# Side-chain replacements in a nanobody against a DUF1801 protein

A tyrosine on a strand of the target, a DUF1801 domain-containing protein from a Chloroflexota bacterium, lay where the CDR2 and CDR3 loops of the starting nanobody met, touched by a leucine from each. All structures and binding outcomes described here were computed, and none came from an assay.

Target sequence: MPKPTSAAAYVAGAPKDKRAALARLRKLIKAAAPKAREGLSYGIVAYKYEEKPLIYVGYAGDHCAVYGYSSFVHAHPELFKDFKQTKGSVHFTPEHPIPDRTITRMIRARMKEIEEGRAATYAKTKRAANASR

Starting nanobody: QVQLVESGGGLVQAGGSLRLSCAASGSISNFDLMGWYRQAPGKQRELVAVILSGGQKNYADSVEGRSTISSDNAKNTVYLQLSSLKPEDTAVYYCNAIEDLLGADDPDYNYWGQGTQVTVSS

Predicted starting complex, target first:
Amino acid sequence: MPKPTSAAAYVAGAPKDKRAALARLRKLIKAAAPKAREGLSYGIVAYKYEEKPLIYVGYAGDHCAVYGYSSFVHAHPELFKDFKQTKGSVHFTPEHPIPDRTITRMIRARMKEIEEGRAATYAKTKRAANASR
Amino acid sequence: QVQLVESGGGLVQAGGSLRLSCAASGSISNFDLMGWYRQAPGKQRELVAVILSGGQKNYADSVEGRSTISSDNAKNTVYLQLSSLKPEDTAVYYCNAIEDLLGADDPDYNYWGQGTQVTVSS
Repeated sequence: MPKPTSAAAYVAGAPKDKRAALARLRKLIKAAAPKAREGLSYGIVAYKYEEKPLIYVGYAGDHCAVYGYSSFVHAHPELFKDFKQTKGSVHFTPEHPIPDRTITRMIRARMKEIEEGRAATYAKTKRAANASR
Repeated sequence: QVQLVESGGGLVQAGGSLRLSCAASGSISNFDLMGWYRQAPGKQRELVAVILSGGQKNYADSVEGRSTISSDNAKNTVYLQLSSLKPEDTAVYYCNAIEDLLGADDPDYNYWGQGTQVTVSS
């Protein structure tokens, strides 16, 4: 099978049980960030807004994942209490999706950080705080 | 600061196999992505294989079917097994780790090892 060269091809090549969940997430991201540029990075779906990373989306094994939202998750732990997480990802399934409103809030919060020149990552923010002690 | 140290490179006959290792100075569970790139003389550095913290693996077309990336969290080490080696696999292989994918374009979150030479002879 040829490797996907677009987000659409990536989703089409995904296992059947994950295609609808990934397509839904792409639709939500496009609605919240219509000027974001969609593509692939590291073999997963990637979005850039004003030339800065916005969100990464992929799948593995029995789940789908969003990457890069550690700071949002840290600030809103109640929104993610029923979702498995690694350090850098939030896992979801077609049967237990991240709610539409939560996805939209994640995207809009990151866009605002980018627009206001505050696009630090969680890791960079933690390092700056530790260094100032 | 995270240090990445590659090992396992060397001279190998075409058709042979090699396992590259990348030992991290800290816990590899702290990274969104770890992986391997390579750079042959006169060419740009290219992705070989990556493993993401969510479990997904991705391979370059040139090594797909001939390579396996894996990790051992207890040893803080990522491996690249290469088989059916060809002279065009000759390159310096670099370990890469990205702490936060939102910072992938920022050198402060994108760590590289010094590289290990792989040379495939006919």

Residues were numbered sequentially along each chain, without an antibody numbering scheme. The tyrosine was target Tyr67, and the leucines were binder Leu52 and Leu101. Target Tyr42 touched all three CDR loops, while acidic residues of CDR3 formed salt bridges with target Lys48, Lys124 and Arg127. Each step made one or more replacements in the running best and was compared with it.

## CDR2 and the surface from target Tyr67 to Lys3

Step 1 introduced G54A+Q56E in CDR2. The backbone of binder Gly54 had hydrogen-bonded to target His63 and Tyr67, while binder Gln56 lay against target Ile44 and bonded to Tyr10 and the Tyr59 backbone. The variant was predicted to bind more tightly and became the running best, carrying both replacements forward.

Ala54 kept the backbone bonds and added packing against target Tyr67 and His91. Glu56 lay along target Ile44, Gly58, Tyr59 and Tyr67 and hydrogen-bonded to Tyr67, which binder Asp32 now also touched. A closer fit around this tyrosine probably helped, although this step could not apportion the credit.

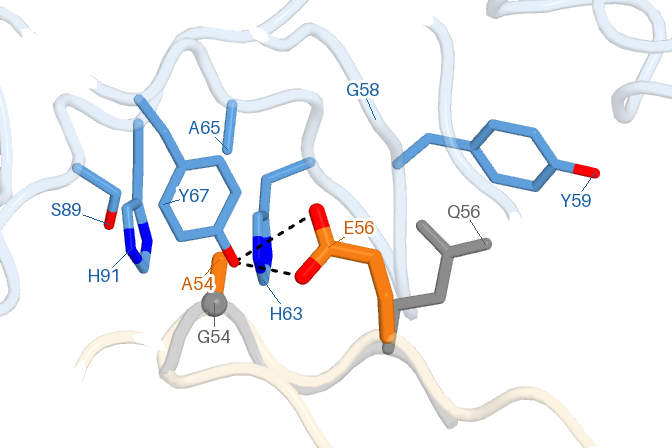
G54A+Q56E with target Gly58, Tyr59, His63, Tyr67 and His91, showing old side chains in gray, new ones in orange and target residues in blue. Each close-up shows one of several predicted models, with close polar atoms joined by dashes; a bond that most other predictions lack is treated as absent in the text.

Step 2, E56R, reversed the charge of the binder glutamate that lay against target Ile44 and bonded to Tyr67. The modelled interaction became much weaker. Arg56 bonded to target Tyr59 and rested on it and Ala60, leaving Ile44 and Tyr67, and binder Ala54 lost its backbone bond to Tyr67. The long, positive side chain apparently could not occupy the glutamate's place.

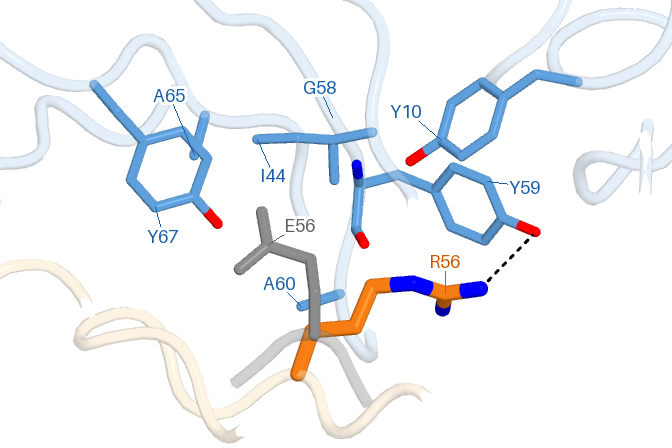
E56R with target Tyr10, Ile44, Tyr59, Ala60 and Tyr67.

Step 3 combined G55N+E56V. Binder Gly55 had only grazed target Ala60 and Tyr67, whereas Glu56 both packed against and bonded to Tyr67. This pair scored far below the running best. Asn55 brushed target Ala60, Val56 packed only against that alanine, and binder Ala54 lost its packing on target Tyr67. Valine's short, nonpolar side chain could not replace the glutamate's hydrogen bond, and losing glycine may also have strained the turn, but the two effects were not separable.

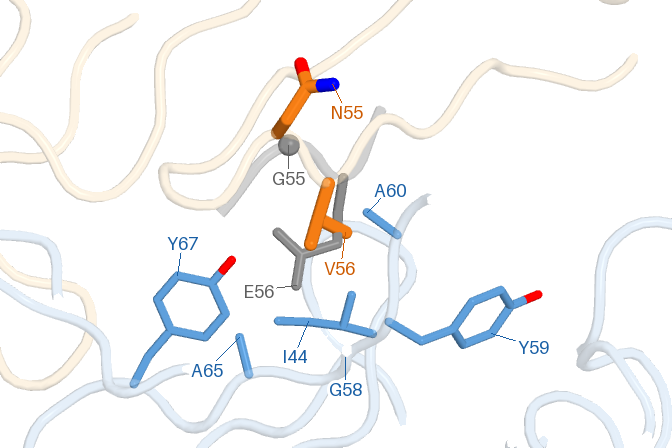
G55N+E56V with target Ile44, Tyr59, Ala60 and Tyr67.

Step 4, Y59P, replaced binder Tyr59, a CDR2 residue whose backbone hydrogen-bonded to target Lys3. The predicted effect was negative. Pro59 hardly reached the lysine, and neighbouring binder Asn58 also lost its bond to it. A likely cause was that proline has no backbone amide hydrogen to donate and restricts the shape of the chain.

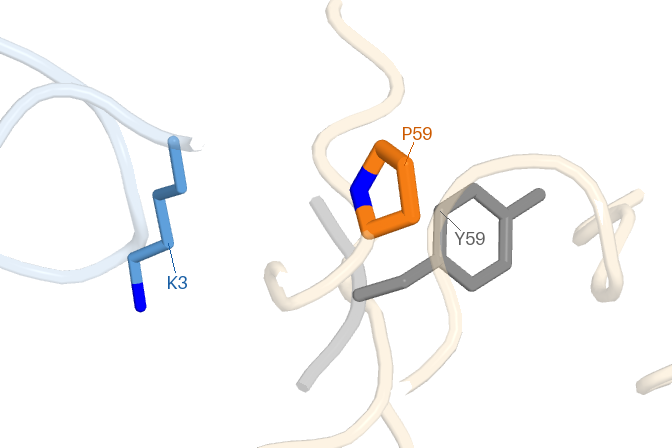
Binder replacement Y59P beside target Lys3.

Step 5, L52K, put a charge in place of the CDR2 leucine that sat against target Ile44 and Tyr67. The variant was expected to be a much weaker binder. Lys52 still touched both and bonded to the backbone of target Tyr42, but binder Val50 lost contact with Tyr42 and binder Glu56 with Ile44. The new bond probably could not repay the cost of placing a charged group among nonpolar surfaces.

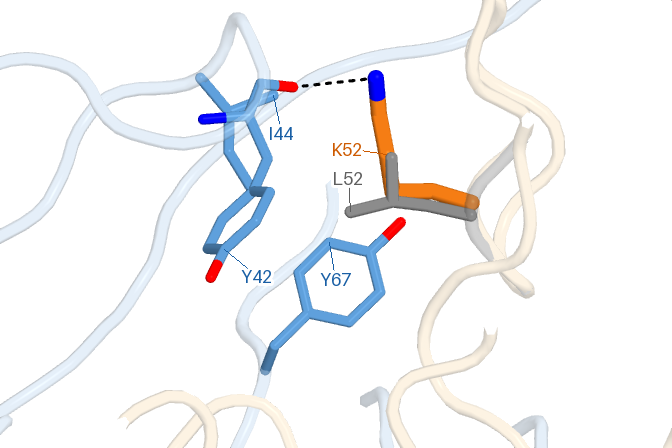
L52K with target Tyr42, Ile44 and Tyr67.

Step 6 made S53T+Y59T. Binder Ser53 had hydrogen-bonded to target Thr86, and the binder Tyr59 backbone to target Lys3. Predicted binding was essentially unchanged, and neither replacement was kept. Thr53 packed against target Tyr67 and Thr86 in place of the serine's bond, perhaps an even trade, while Thr59 preserved the backbone bond.

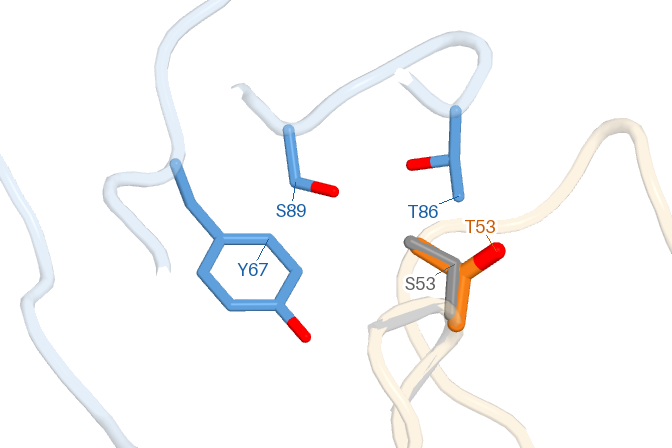
S53T with target Tyr67, Thr86 and Ser89.

## The target's C-terminal helix, Lys3 and Tyr42

Step 7, Y109A, removed a CDR3 ring that had lain against target Thr121 and Lys124, bonding to the threonine and to the lysine's backbone. The variant scored about level with the running best, which was retained. Ala109 made only glancing contact with target Thr121 and Arg127. The lost contacts did not explain this tolerance, unless they were worth little or were offset by new packing on target Thr86 and Lys87.

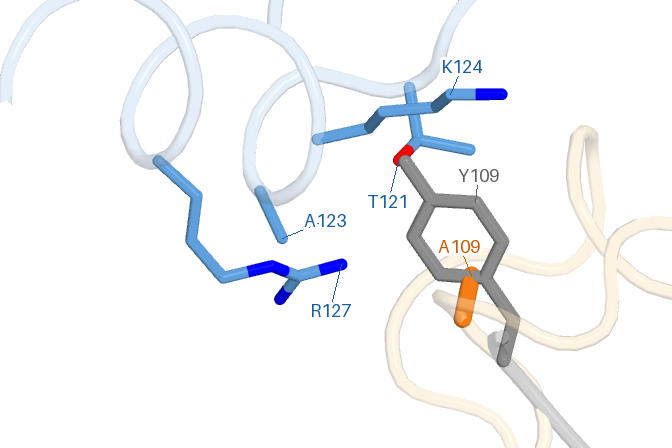
Y109A with target Thr121, Ala123, Lys124 and Arg127.

Step 8, Y59M, exchanged binder Tyr59, with its backbone bond to target Lys3, for a flexible, nonaromatic residue. The predicted effect was neutral, and the tyrosine stayed. Met59 made the same bond, and no other contact changed. Together with the proline and threonine variants, this suggested that the backbone mattered more here than the ring.

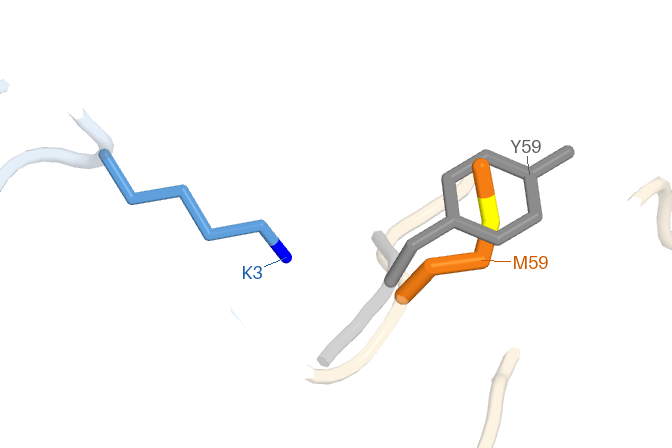
Binder replacement Y59M beside target Lys3.

Step 9, D108R, reversed a CDR3 charge that sat at the fringe of target Lys124 and Arg127. The modelled interaction was about as strong as before, and the replacement was not adopted. Arg108 had no lasting contact with the target. It could presumably point into solvent, avoiding repulsion from the basic helix.

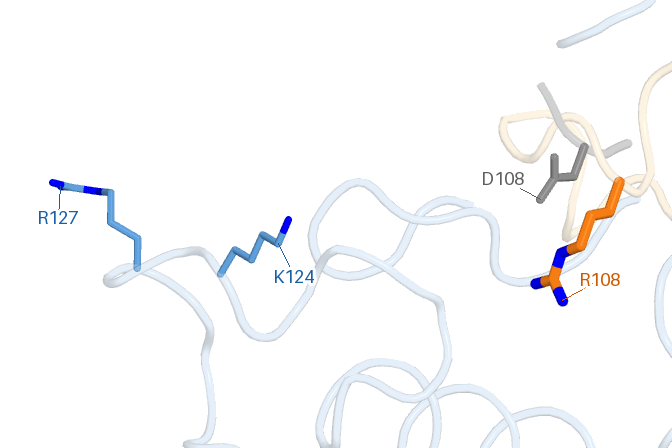
D108R with target Lys124 and Arg127.

Step 10 paired Y59W+I98L. Binder Tyr59 had held target Lys3 through its backbone, and Ile98 in CDR3 had rested on target Tyr42. The variant was expected to bind about equally well and was set aside. Trp59 and Leu98 each reproduced the earlier contact, which probably accounted for the result. Binder Asn58 lost its bond to Lys3 at no evident cost.

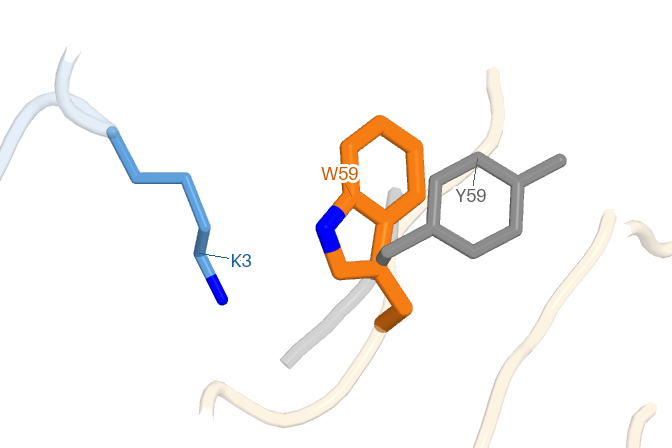
Binder replacement Y59W beside target Lys3.

Step 11, D106Q, neutralized the CDR3 aspartate that formed a salt bridge with target Lys124. Predicted binding hardly moved, so the running best stood. Gln106 hydrogen-bonded to the same lysine. Salt bridges open to water often contribute little, and this may have been such a case.

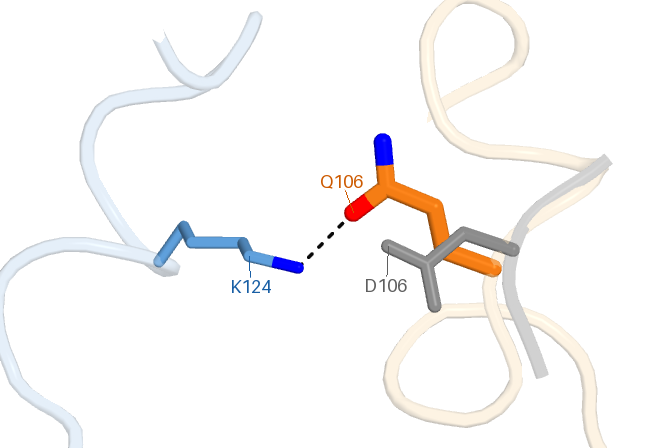
D106Q beside target Lys124.

## The target's Tyr42 loop and nearby strands

Step 12, E56D, shortened the binder glutamate that spanned target Ile44, Gly58, Tyr59 and Tyr67, while keeping its charge. The variant was predicted to bind more weakly. Asp56 bonded to target Tyr10 and touched target Tyr59 but lost the other contacts. Negative charge alone therefore seemed insufficient, and the glutamate's extra methylene probably supplied the necessary reach.

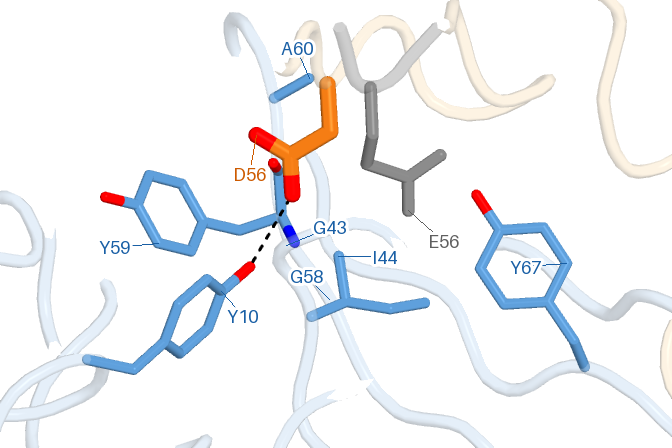
E56D with target Tyr10, Ile44, Gly58, Tyr59 and Tyr67.

Step 13, N58R, replaced the CDR2 asparagine that bonded to target Lys3 and lay against Tyr42 and Gly43. It scored below the running best. Arg58 packed against target Tyr10 and Gly43 and bonded to the Gly43 backbone, but left Lys3 and Tyr42. Binder Val50 also lost target Tyr42, and binder Glu56 lost Ile44. Because the Lys3 bond had disappeared harmlessly in other steps, disturbed packing or a positive charge near that lysine was the likelier cause.

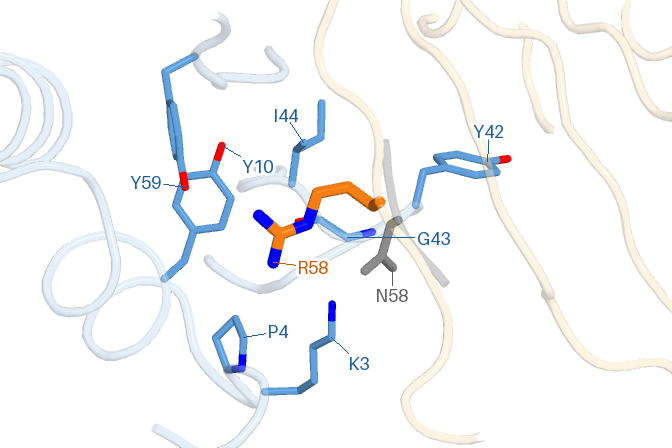
N58R with target Lys3, Tyr10, Tyr42, Gly43 and Ile44.

Step 14 made L101I+D106V in CDR3. Binder Leu101 had nestled among target Tyr42, Tyr56 and Tyr67, with a backbone bond to Tyr56, and binder Asp106 had paired with target Lys124. The modelled interaction stayed about the same, and the pair was not carried forward. Ile101 touched the same tyrosines without the backbone bond, while Val106 made no stable contact. Preserved nonpolar packing apparently mattered more than either polar link.

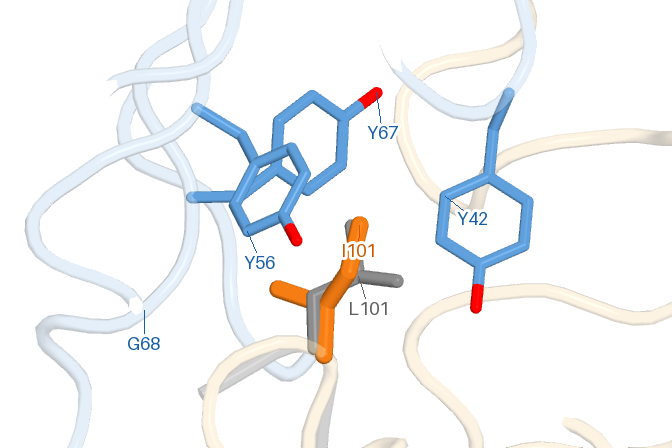
L101I with target Tyr42, Tyr56, Tyr67 and Gly68.

## CDR2 and CDR1 near target His91 and Lys87

Step 15 introduced A54G+E56D. Binder Ala54 had packed against target Tyr67 and His91, and Glu56 had stretched from target Ile44 to Tyr67. The predicted effect was strongly negative. Gly54 kept the backbone bonds to target His63 and Tyr67 but lost the packing, and Asp56 touched only target Tyr59. Since E56D alone had cost less, the alanine appeared to contribute in its own right, through its methyl contacts or by stiffening the turn.

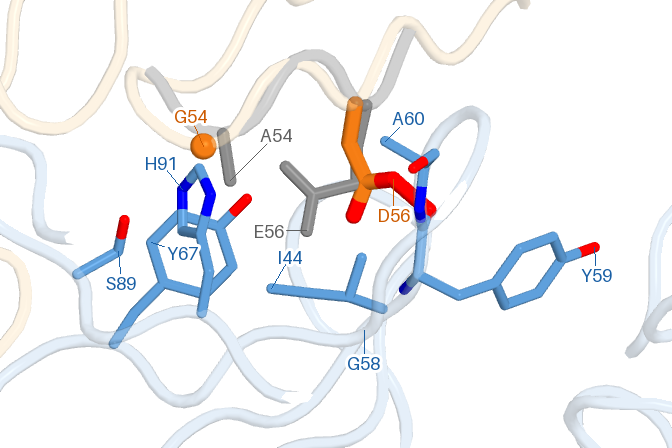
A54G+E56D with target Ile44, Tyr59, Tyr67 and His91.

Step 16, D32S, replaced the CDR1 aspartate that touched target Tyr67 and bonded to the Gly88 backbone. The variant was expected to be a stronger binder and became the running best. Ser32 lay against target Lys87, while binder Ser53 gained packing on target Thr86 and Lys87 and a bond to the Lys87 backbone. Binder Asn58 again lost its bond to target Lys3. The smaller, neutral side chain may have let CDR1 and CDR2 settle closer to the Lys87 loop.

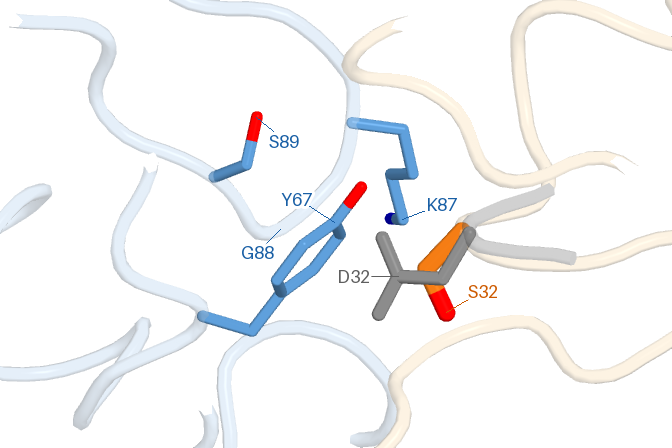
D32S with target Tyr67, Lys87, Gly88 and Ser89.

## The interface as a whole

The best design overall carried D32S+G54A+Q56E. It was predicted to bind much more tightly than the starting nanobody, and its interface was modelled with confidence.

Final nanobody: QVQLVESGGGLVQAGGSLRLSCAASGSISNFSLMGWYRQAPGKQRELVAVILSAGEKNYADSVEGRSTISSDNAKNTVYLQLSSLKPEDTAVYYCNAIEDLLGADDPDYNYWGQGTQVTVSS

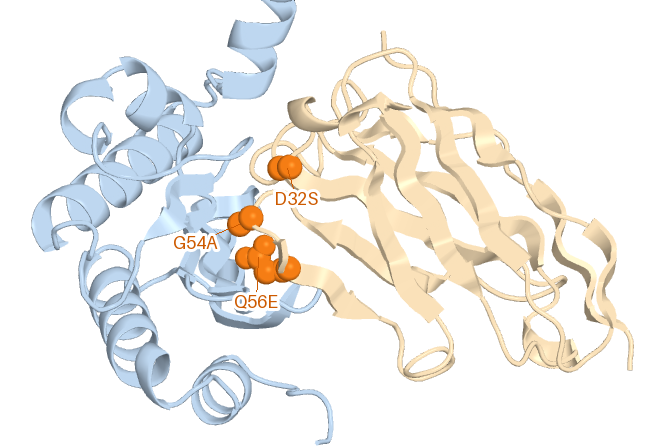
The final complex, with the target in pale blue, the binder in pale orange and the side chains that differ from the start as orange spheres.

The predictions favored a close CDR2 fit around target Tyr67 and Ile44. On the binder, this meant nonpolar leucine at position 52, alanine at 54 against target Tyr67 and His91, and glutamate at 56 with enough length to reach Ile44 and Tyr67. They also favored a small, neutral serine at binder position 32, asparagine over arginine at 58, and a backbone able to donate a hydrogen bond at 59.

In CDR3, leucine and isoleucine served similarly against the target's tyrosines at binder positions 98 and 101, although each was varied only alongside another replacement. Binder positions 106, 108 and 109, facing the C-terminal helix, tolerated substantial changes. The predictions argued against positive side chains at binder positions 52, 56 and 58, proline at 59, a shorter side chain at 56 and, at least alongside Asp56, glycine at 54.